The target is a DUF59 domain-containing protein from Chloroflexota.

Target sequence: MVTTKEEELMESLRVVIDPEIGLNVVELGLIRAIKVNEENDTANLTMILTTPFCPYGPQLIEQVRMVGNKVMSGGVTVEIGAELWDPSMMEEGAGGDWGLF

Starting nanobody, numbered sequentially along the chain: QVQLQESGGGLVQAGGSLRLSCAASRSLSDFNFLNWYRQPPGMQRELVATIFINGPTIYADSVKGRFTISRDRARNTVYLQMNSLKPEDTGVYYCNAKLYDRSTGRKYDYWGQGTQVTVSS

A model of the two together, with the target as the first chain:
């Protein structure tokens, strides 16, 4: 019902697809933290990648930044977190929209 | 244009072990996910285990610690090692491969025909 800027930003990021896995960055659990500054409508996003040397990393980071900038008028910054990705970080039901039998 | 062929199913007593194999007609490296599903009698198909292209694995809570998914890329084969089998593990087991085509954004789903596993008490 009531949607925070953090919630709005997280939902907007679902359009960003990790090209190696084929799932969006939110359902994969790649967005680890969002820190909103309401005074200037900015946010700092902490993000990780599914592998440390993902060749699509720079492109994926830029896509996250571009989507975030549409939500936050003051813009967003994206930092890479230190956590190693693990499937336990995925949302419940992630990947459930893949194909019909 | 992808063929998946399961083998290794059968009848086994509770507490026993069974190893399923799934031979793929193309390189396993083409797929983003490789999965085992099962369909218990009279129930919907459910995910059992997943192995991602980059190596991590996921298991259903009901099989965690008893089942292990693995792959042999040289043989284009996915395995499911099933230990400590219970009657509730009975069902048809399906191999599944999922492909995300980065050039088109399309998702593809490939299924084998299934192999019956029956665990008697």
């Amino acid at each position: 019902m009531v949607t925070t800027k953090e919630e709005e930003l997280m939902e907007s990021l679902r359009v960003v697809i990790d090209p190696e896995i084929g799932l969006n960055v939110v359902e994969l659990g790649l967005i680890r933290a969002i820190k909103v500054n309401e005074e200037n409508d900015t946010a700092n996003l902490t993000m990780i990648l599914t592998t440390p040397f993902c060749p699509y990393g720079p492109q994926l980071i830029e896509q996250v930044r571009m989507v975030g900038n549409k939500v936050m008028s003051g813009g967003v910054t994206v930092e890479i977190g230190a956590e190693l990705w693990d499937p336990s970080m995925m949302e419940e039901g992630a990947g459930g929209d893949w194909g019909l039998f | 244009q992808v063929q998946l062929q399961e083998s290794g199913g059968g009848l086994v007593q509770a507490g026993g072990s069974l190893r399923l194999s799934c031979a793929a007609s193309r390189s396993l490296s083409d797929f983003n996910f490789l999965n085992w599903y099962r369909q218990p009698p009279g129930m919907q198909r459910e995910l059992v285990a997943t192995i991602f292209i980059n190596g991590p694995t996921i298991y259903a809570d009901s099989v965690k610690g008893r089942f292990t998914i693995s792959r042999d890329r040289a043989r284009n084969t996915v395995y499911l090692q099933m230990n400590s089998l219970k009657p509730e593990d009975t069902g048809v087991y399906y191999c599944n491969a999922k492909l995300y085509d980065r050039s088109t954004g399309r998702k593809y789903d490939y299924w084998g025909q299934g192999t019956q596993v029956t665990v008697s008490s």

None of these binders has been made or tested, so all structures and binding effects are predictions.

## Variant 1: L99A and Y100Q

With L99A and Y100Q in CDR3, the nanobody is predicted to bind worse. Tyr100 lies against the target's Ile17, Pro19, Gly22 and Trp98, whereas glutamine reaches only Trp98. Binder Asn32 also loses its hydrogen bond to the target's Glu20 backbone. Position 99 hardly meets the target either way, so the missing aromatic ring is the likelier cause.

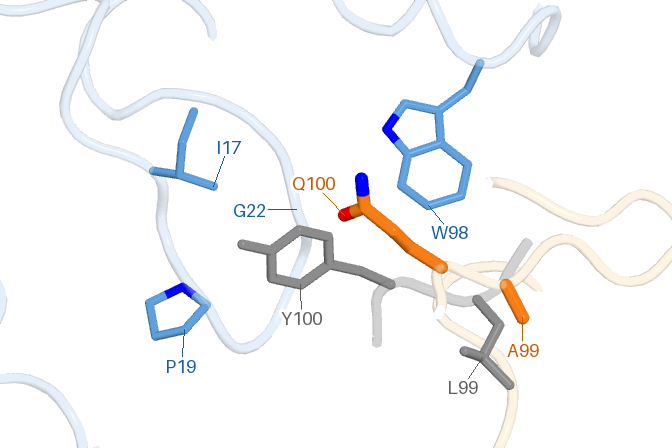
Y100Q and L99A near target Ile17, Pro19, Gly22 and Trp98, with old side chains gray, new ones orange and target residues blue. Dashes in these pictures mark polar contacts in a single prediction; a bond that most other predictions lack is treated as absent in the text.

## Variant 2: K98D

K98D brings a large predicted loss. The binder's Lys98, in CDR3, rests against the target's Trp98, and with aspartate no reliable complex emerges. A short, negative side chain probably cannot replace lysine's long reach along the ring.

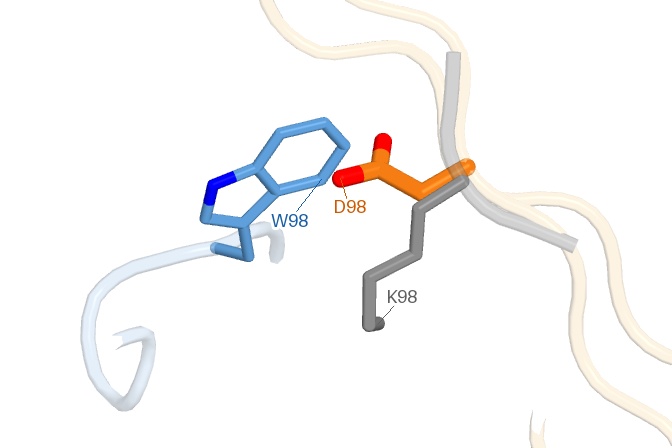
K98D beside target Trp98, overlaid on the parent's pose.

## Variant 3: K98V

K98V comes out far behind in the prediction, with no dependable placement on the target. Valine is hydrophobic but short and branched, so a nonpolar surface alone seems insufficient beside the target's Trp98.

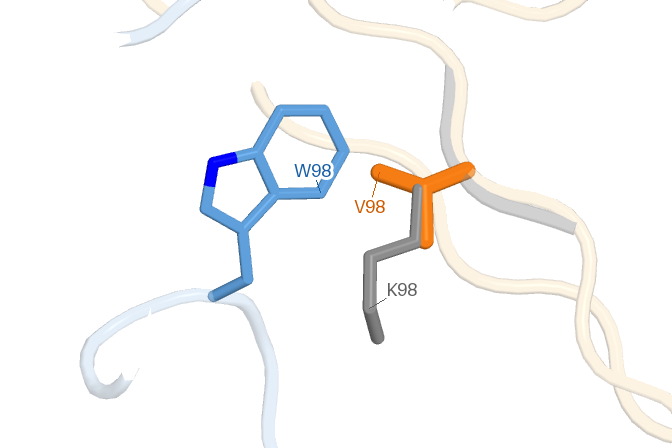
K98V beside target Trp98, overlaid on the parent's pose.

## Variant 4: S103L and K107R

With S103L and K107R in CDR3, computed binding goes up, and this becomes the parent sequence. Arg107 keeps lysine's salt bridge to target Asp97 and its packing on Trp98, and adds a hydrogen bond to the Gly22 backbone. Binder Asp109 gains a hydrogen bond to target Trp98. Position 103 has no lasting contact before or after, which points to arginine's extra hydrogen-bond donors, although neither substitution is tried alone.

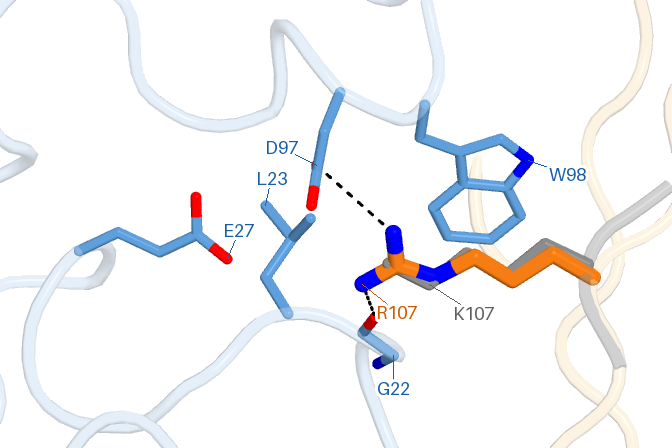
K107R among target Gly22, Leu23, Glu27, Asp97 and Trp98.

## Variant 5: I53Y and K98L

Combining I53Y in CDR2 with K98L makes the modelled interaction much weaker, and its geometry uncertain. In the new parent, Lys98 packs on target Trp98 and Leu100 and hydrogen-bonds to the Trp98 backbone, a bond leucine's side chain cannot make. Replacing Ile53, which touches target Glu20, with a bulkier ring may also contribute.

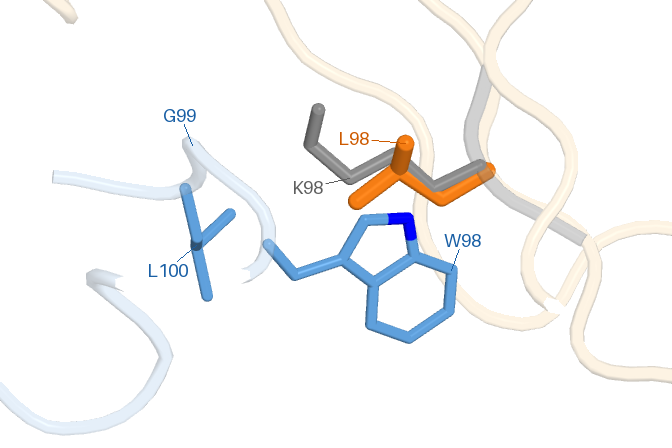
K98L near target Trp98, Gly99 and Leu100, overlaid on the parent's pose.

## Variant 6: K98F and R107K

The pair K98F and R107K is predicted to bind far worse, and no trustworthy arrangement is found. Lys107 is compatible with a complex in the starting design, so suspicion falls mainly on Phe98, which offers bulk but no amine for the target's backbone.

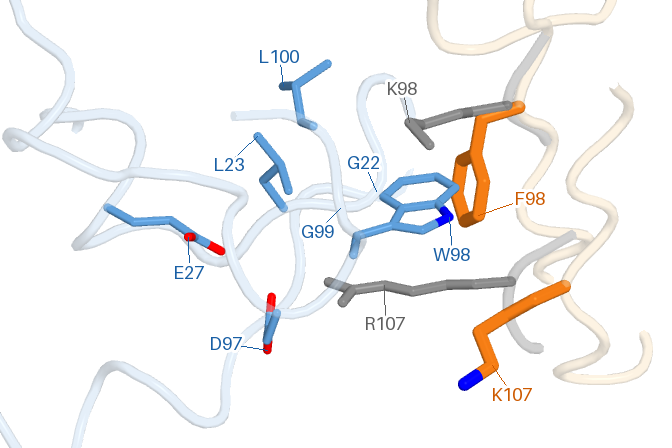
R107K and K98F near target Gly22, Asp97, Trp98 and Leu100, overlaid on the parent's pose.

## Variant 7: F52Y

F52Y in CDR2 gives a predicted loss. Phe52 fits against the target's Ile21, Trp85, Pro87 and Met90, and tyrosine retains all but Ile21. The added hydroxyl probably suits this nonpolar patch poorly. New contacts from binder Leu47 and Ala60 to target Leu100 and Phe101, respectively, do not compensate.

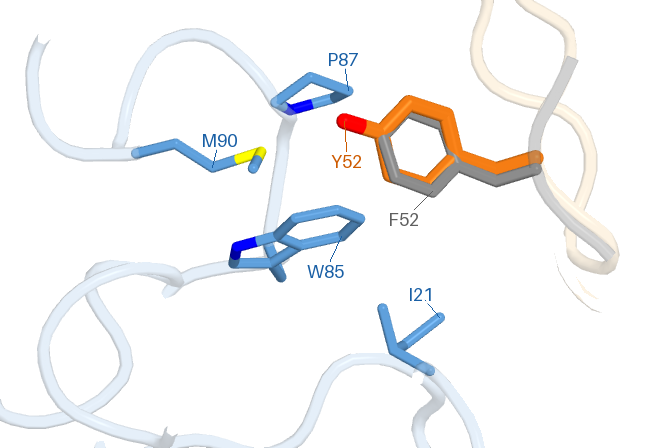
F52Y against target Ile21, Trp85, Pro87 and Met90.

## Variant 8: N54K and L99R

Computed binding drops sharply with N54K and L99R. In CDR2, Asn54 hydrogen-bonds to the target's Thr50 backbone; lysine trades this for a salt bridge with Glu20 and contact with Thr51. Arg99, like leucine, only grazes target Trp98. Binder Phe33 also loses target Ile21 and Leu23, and Tyr37 loses its bond to the Gly99 backbone. A new salt bridge can thus accompany a poorer overall fit.

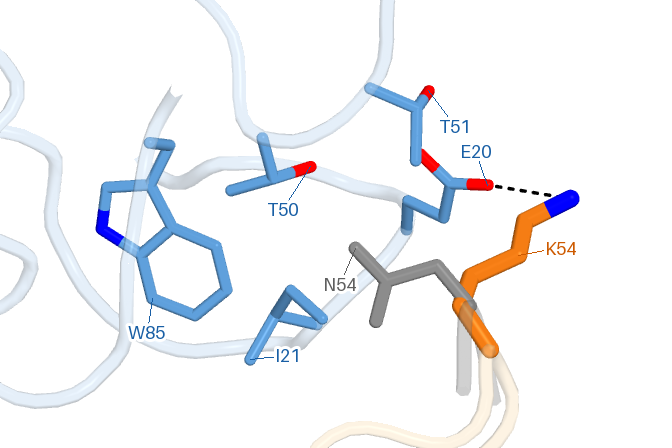
N54K near target Glu20, Thr50 and Thr51.

## Variant 9: N32M and N54T

N32M and N54T together fall far behind in the prediction. Asn32, in CDR1, bonds to the target's Glu20 backbone and packs on Ile21, while methionine merely brushes both. Thr54 touches target Thr51 but lacks the bond to Thr50, and binder Asp109 loses its bond to target Trp98. Both amides plausibly act as anchors, though their contributions cannot be separated.

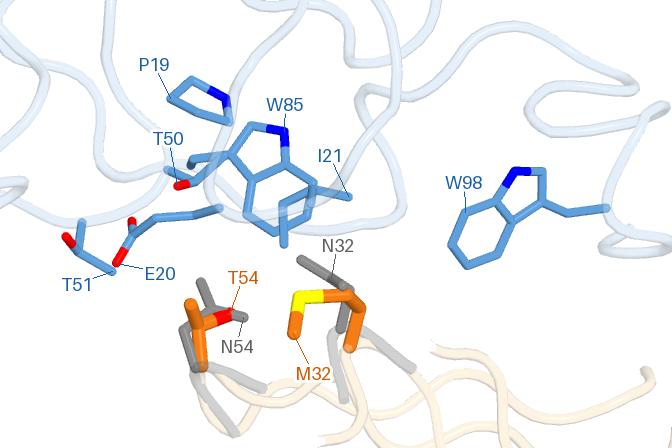
N32M and N54T near target Glu20, Ile21, Thr50 and Thr51.

## Variant 10: F33M and R107Q

F33M with R107Q produces a large predicted loss and no credible complex. In the parent, Phe33 of CDR1 contacts target Ile21, Leu23, Trp98 and Leu100. Methionine stays hydrophobic but lacks the ring, and neutral glutamine cannot form Arg107's salt bridge to target Asp97. Either could matter.

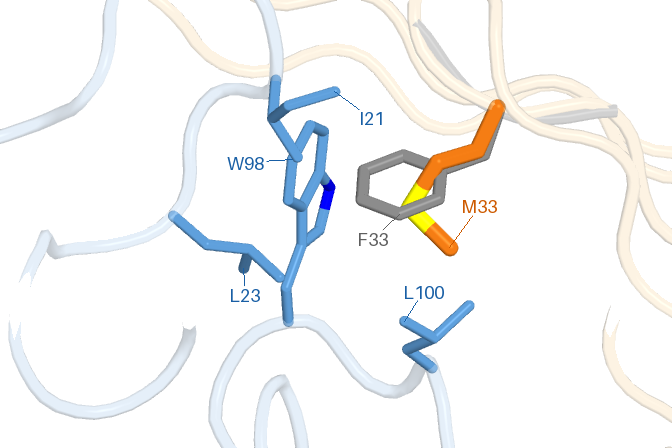
F33M near target Ile21, Leu23, Trp98 and Leu100, overlaid on the parent's pose.

## Variant 11: T57A and K98T

The modelled interaction gets far weaker with T57A and K98T, leaving the binder's position unresolved. Thr57, in CDR2, only skims target Pro87. The likelier problem is Thr98, which can donate a hydrogen bond but is probably too short to reach the target backbone as lysine does.

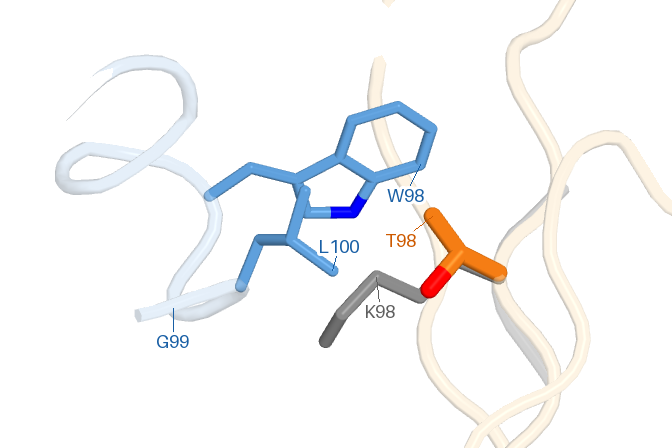
K98T near target Trp98, Gly99 and Leu100, overlaid on the parent's pose.

## Variant 12: Y108E

Y108E in CDR3 comes out ahead in the prediction and joins the parent sequence. Tyrosine and glutamate alike make only marginal contact with target Trp98. Framework Leu47 gains packing on target Leu100, but the local contacts do not explain the improvement.

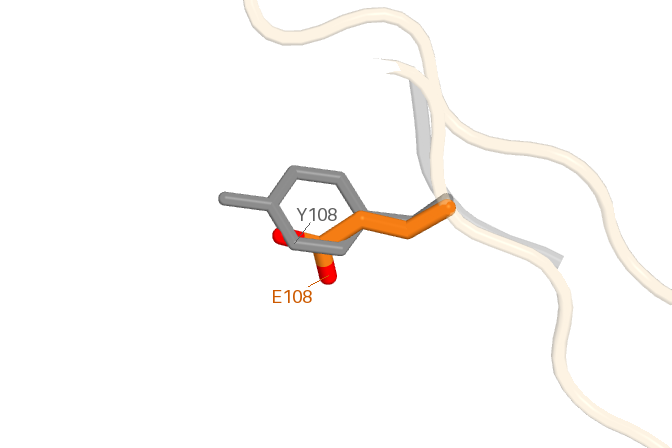
Y108E, with no target residue close enough to be drawn.

## Variant 13: F33M and I58K

F33M and I58K give a predicted gain, and both are carried forward. Met33 keeps target Leu23, Trp98 and Leu100 while giving up Ile21 and Phe101. In CDR2, Lys58 retains isoleucine's contact with target Pro87 but loses Phe101, and binder Pro56 gains packing on target Trp85. These mostly lost contacts offer no clear reason for the gain. Since methionine is tolerated here, R107Q looks the likelier cause of the loss in variant 10.

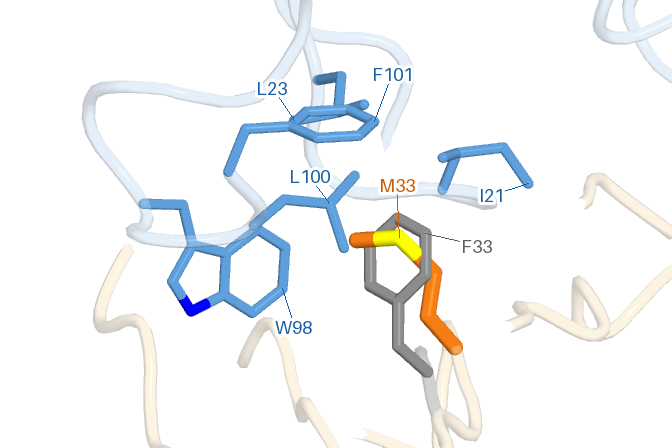
F33M near target Ile21, Leu23, Trp98, Leu100 and Phe101.

## Variant 14: F52T and I53Y

With F52T and I53Y, computed binding goes down steeply and no convincing complex forms. Threonine is probably too small to cover the target patch from Ile21 to Met90 that Phe52 occupies. Tyr53 again replaces the isoleucine beside target Glu20, but its own effect remains unknown.

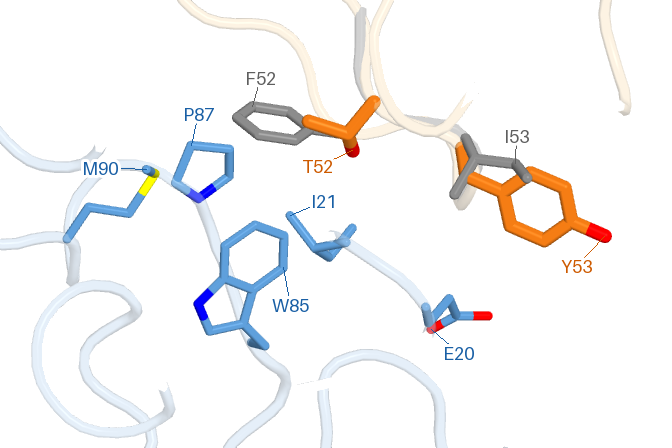
F52T and I53Y near target Glu20, Ile21, Trp85, Pro87 and Met90, overlaid on the parent's pose.

## Variant 15: F52H and Y100R

A variant carrying F52H and Y100R is predicted to bind much worse, with no settled orientation. Histidine brings polarity to Phe52's nonpolar site, while arginine puts a flexible, charged chain where Tyr100 covers target Ile17, Pro19, Gly22 and Trp98.

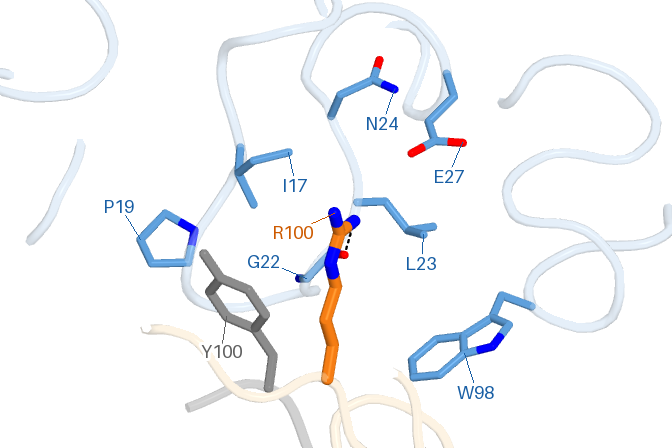
Y100R near target Ile17, Pro19, Gly22 and Trp98.

## Variant 16: F52H

F52H alone causes a large predicted loss, again without a reliable complex. It could therefore account for the previous result, leaving Y100R's effect open. Alongside F52Y, this suggests that the target's Ile21, Trp85, Pro87 and Met90 prefer a ring with no polar atoms.

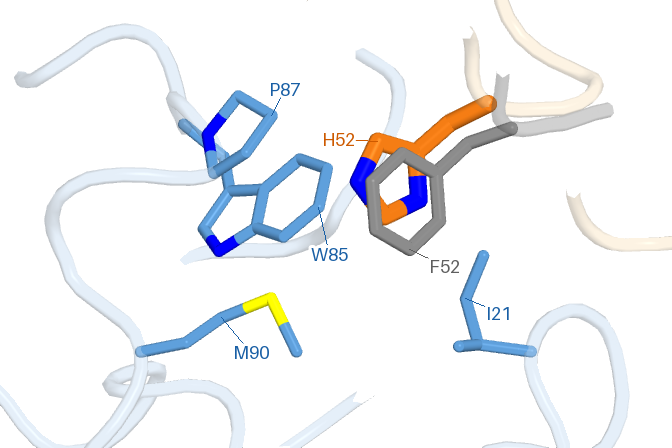
F52H against target Ile21, Trp85, Pro87 and Met90.

## Variant 17: K98N and R107G

K98N plus R107G lands far behind in the prediction, and the docking is uncertain. Both long, positive side chains that contact target Trp98 are gone. Asparagine lacks lysine's reach, and glycine has no side chain to engage target Asp97 or Gly22.

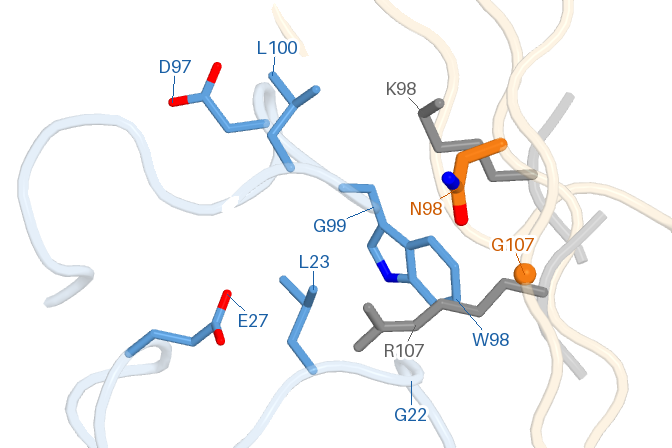
R107G and K98N near target Gly22, Asp97, Trp98 and Leu100.

## Variant 18: M33F and N54D

M33F and N54D make the modelled interaction much weaker. Phe33 regains target Ile21 but loses Leu100. Asp54 touches target Thr51, yet gives up the bond to the Thr50 backbone and places a negative charge near Glu20. Earlier parents accommodate Phe33, so the missing bond and charge repulsion are the more plausible causes.

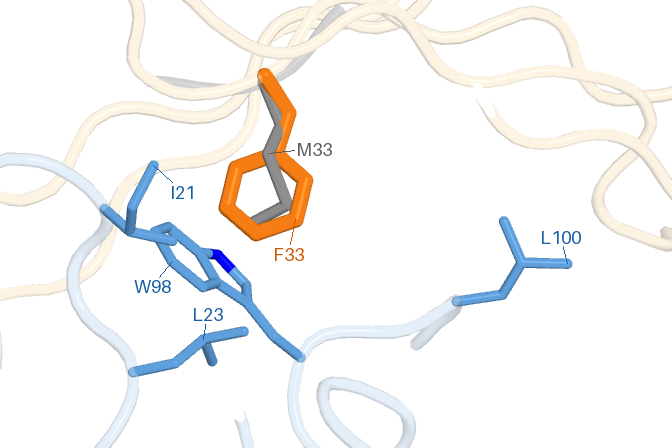
M33F near target Ile21, Leu23, Trp98 and Leu100.

## The resulting design

Variant 13 is the best overall, carrying F33M, I58K, S103L, K107R and Y108E. It is predicted to bind far better than the starting nanobody, with a confidently modelled interface.

Its sequence is: QVQLQESGGGLVQAGGSLRLSCAASRSLSDFNMLNWYRQPPGMQRELVATIFINGPTKYADSVKGRFTISRDRARNTVYLQMNSLKPEDTGVYYCNAKLYDRLTGRREDYWGQGTQVTVSS

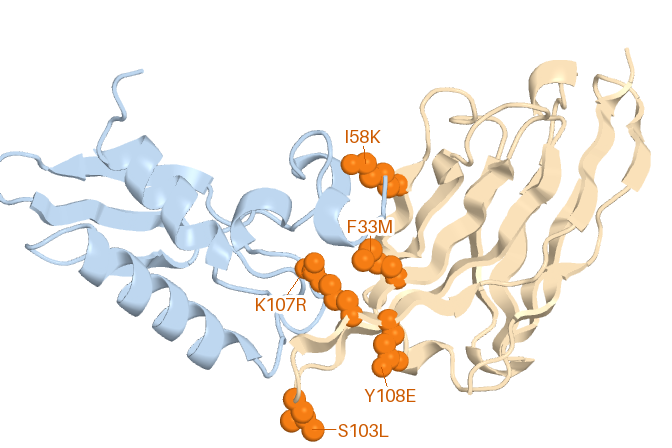
The final complex, with the target pale blue, the binder pale orange and side chains that differ from the start as orange spheres.

## What the target wants

The predictions favor surrounding the target's Trp98 with binder Met33, Lys98, Tyr100, Arg107 and Asp109. Position 98 appears to need lysine's length and amine, since every variant replacing it fares far worse. Position 107 suits arginine, which links target Asp97 and Gly22. Position 100 seems to suit a broad aromatic ring, and position 33 accepts methionine or phenylalanine.

On the neighboring surface, the predictions favor Phe52 against the target's nonpolar patch around Trp85, with Asn32 and Asn54 bonding to the target backbone at Glu20 and Thr50. Binder Arg102 contacts target Pro19 and Tyr56, and framework Tyr37 and Leu47 engage the target's C-terminal tail, though none of these three is varied.

The predictions argue against polar groups at binder position 52, replacing Lys98, removing the positive charge at 107, and giving up either asparagine's backbone bond, whether for a salt bridge or for an acid beside the target's Glu20.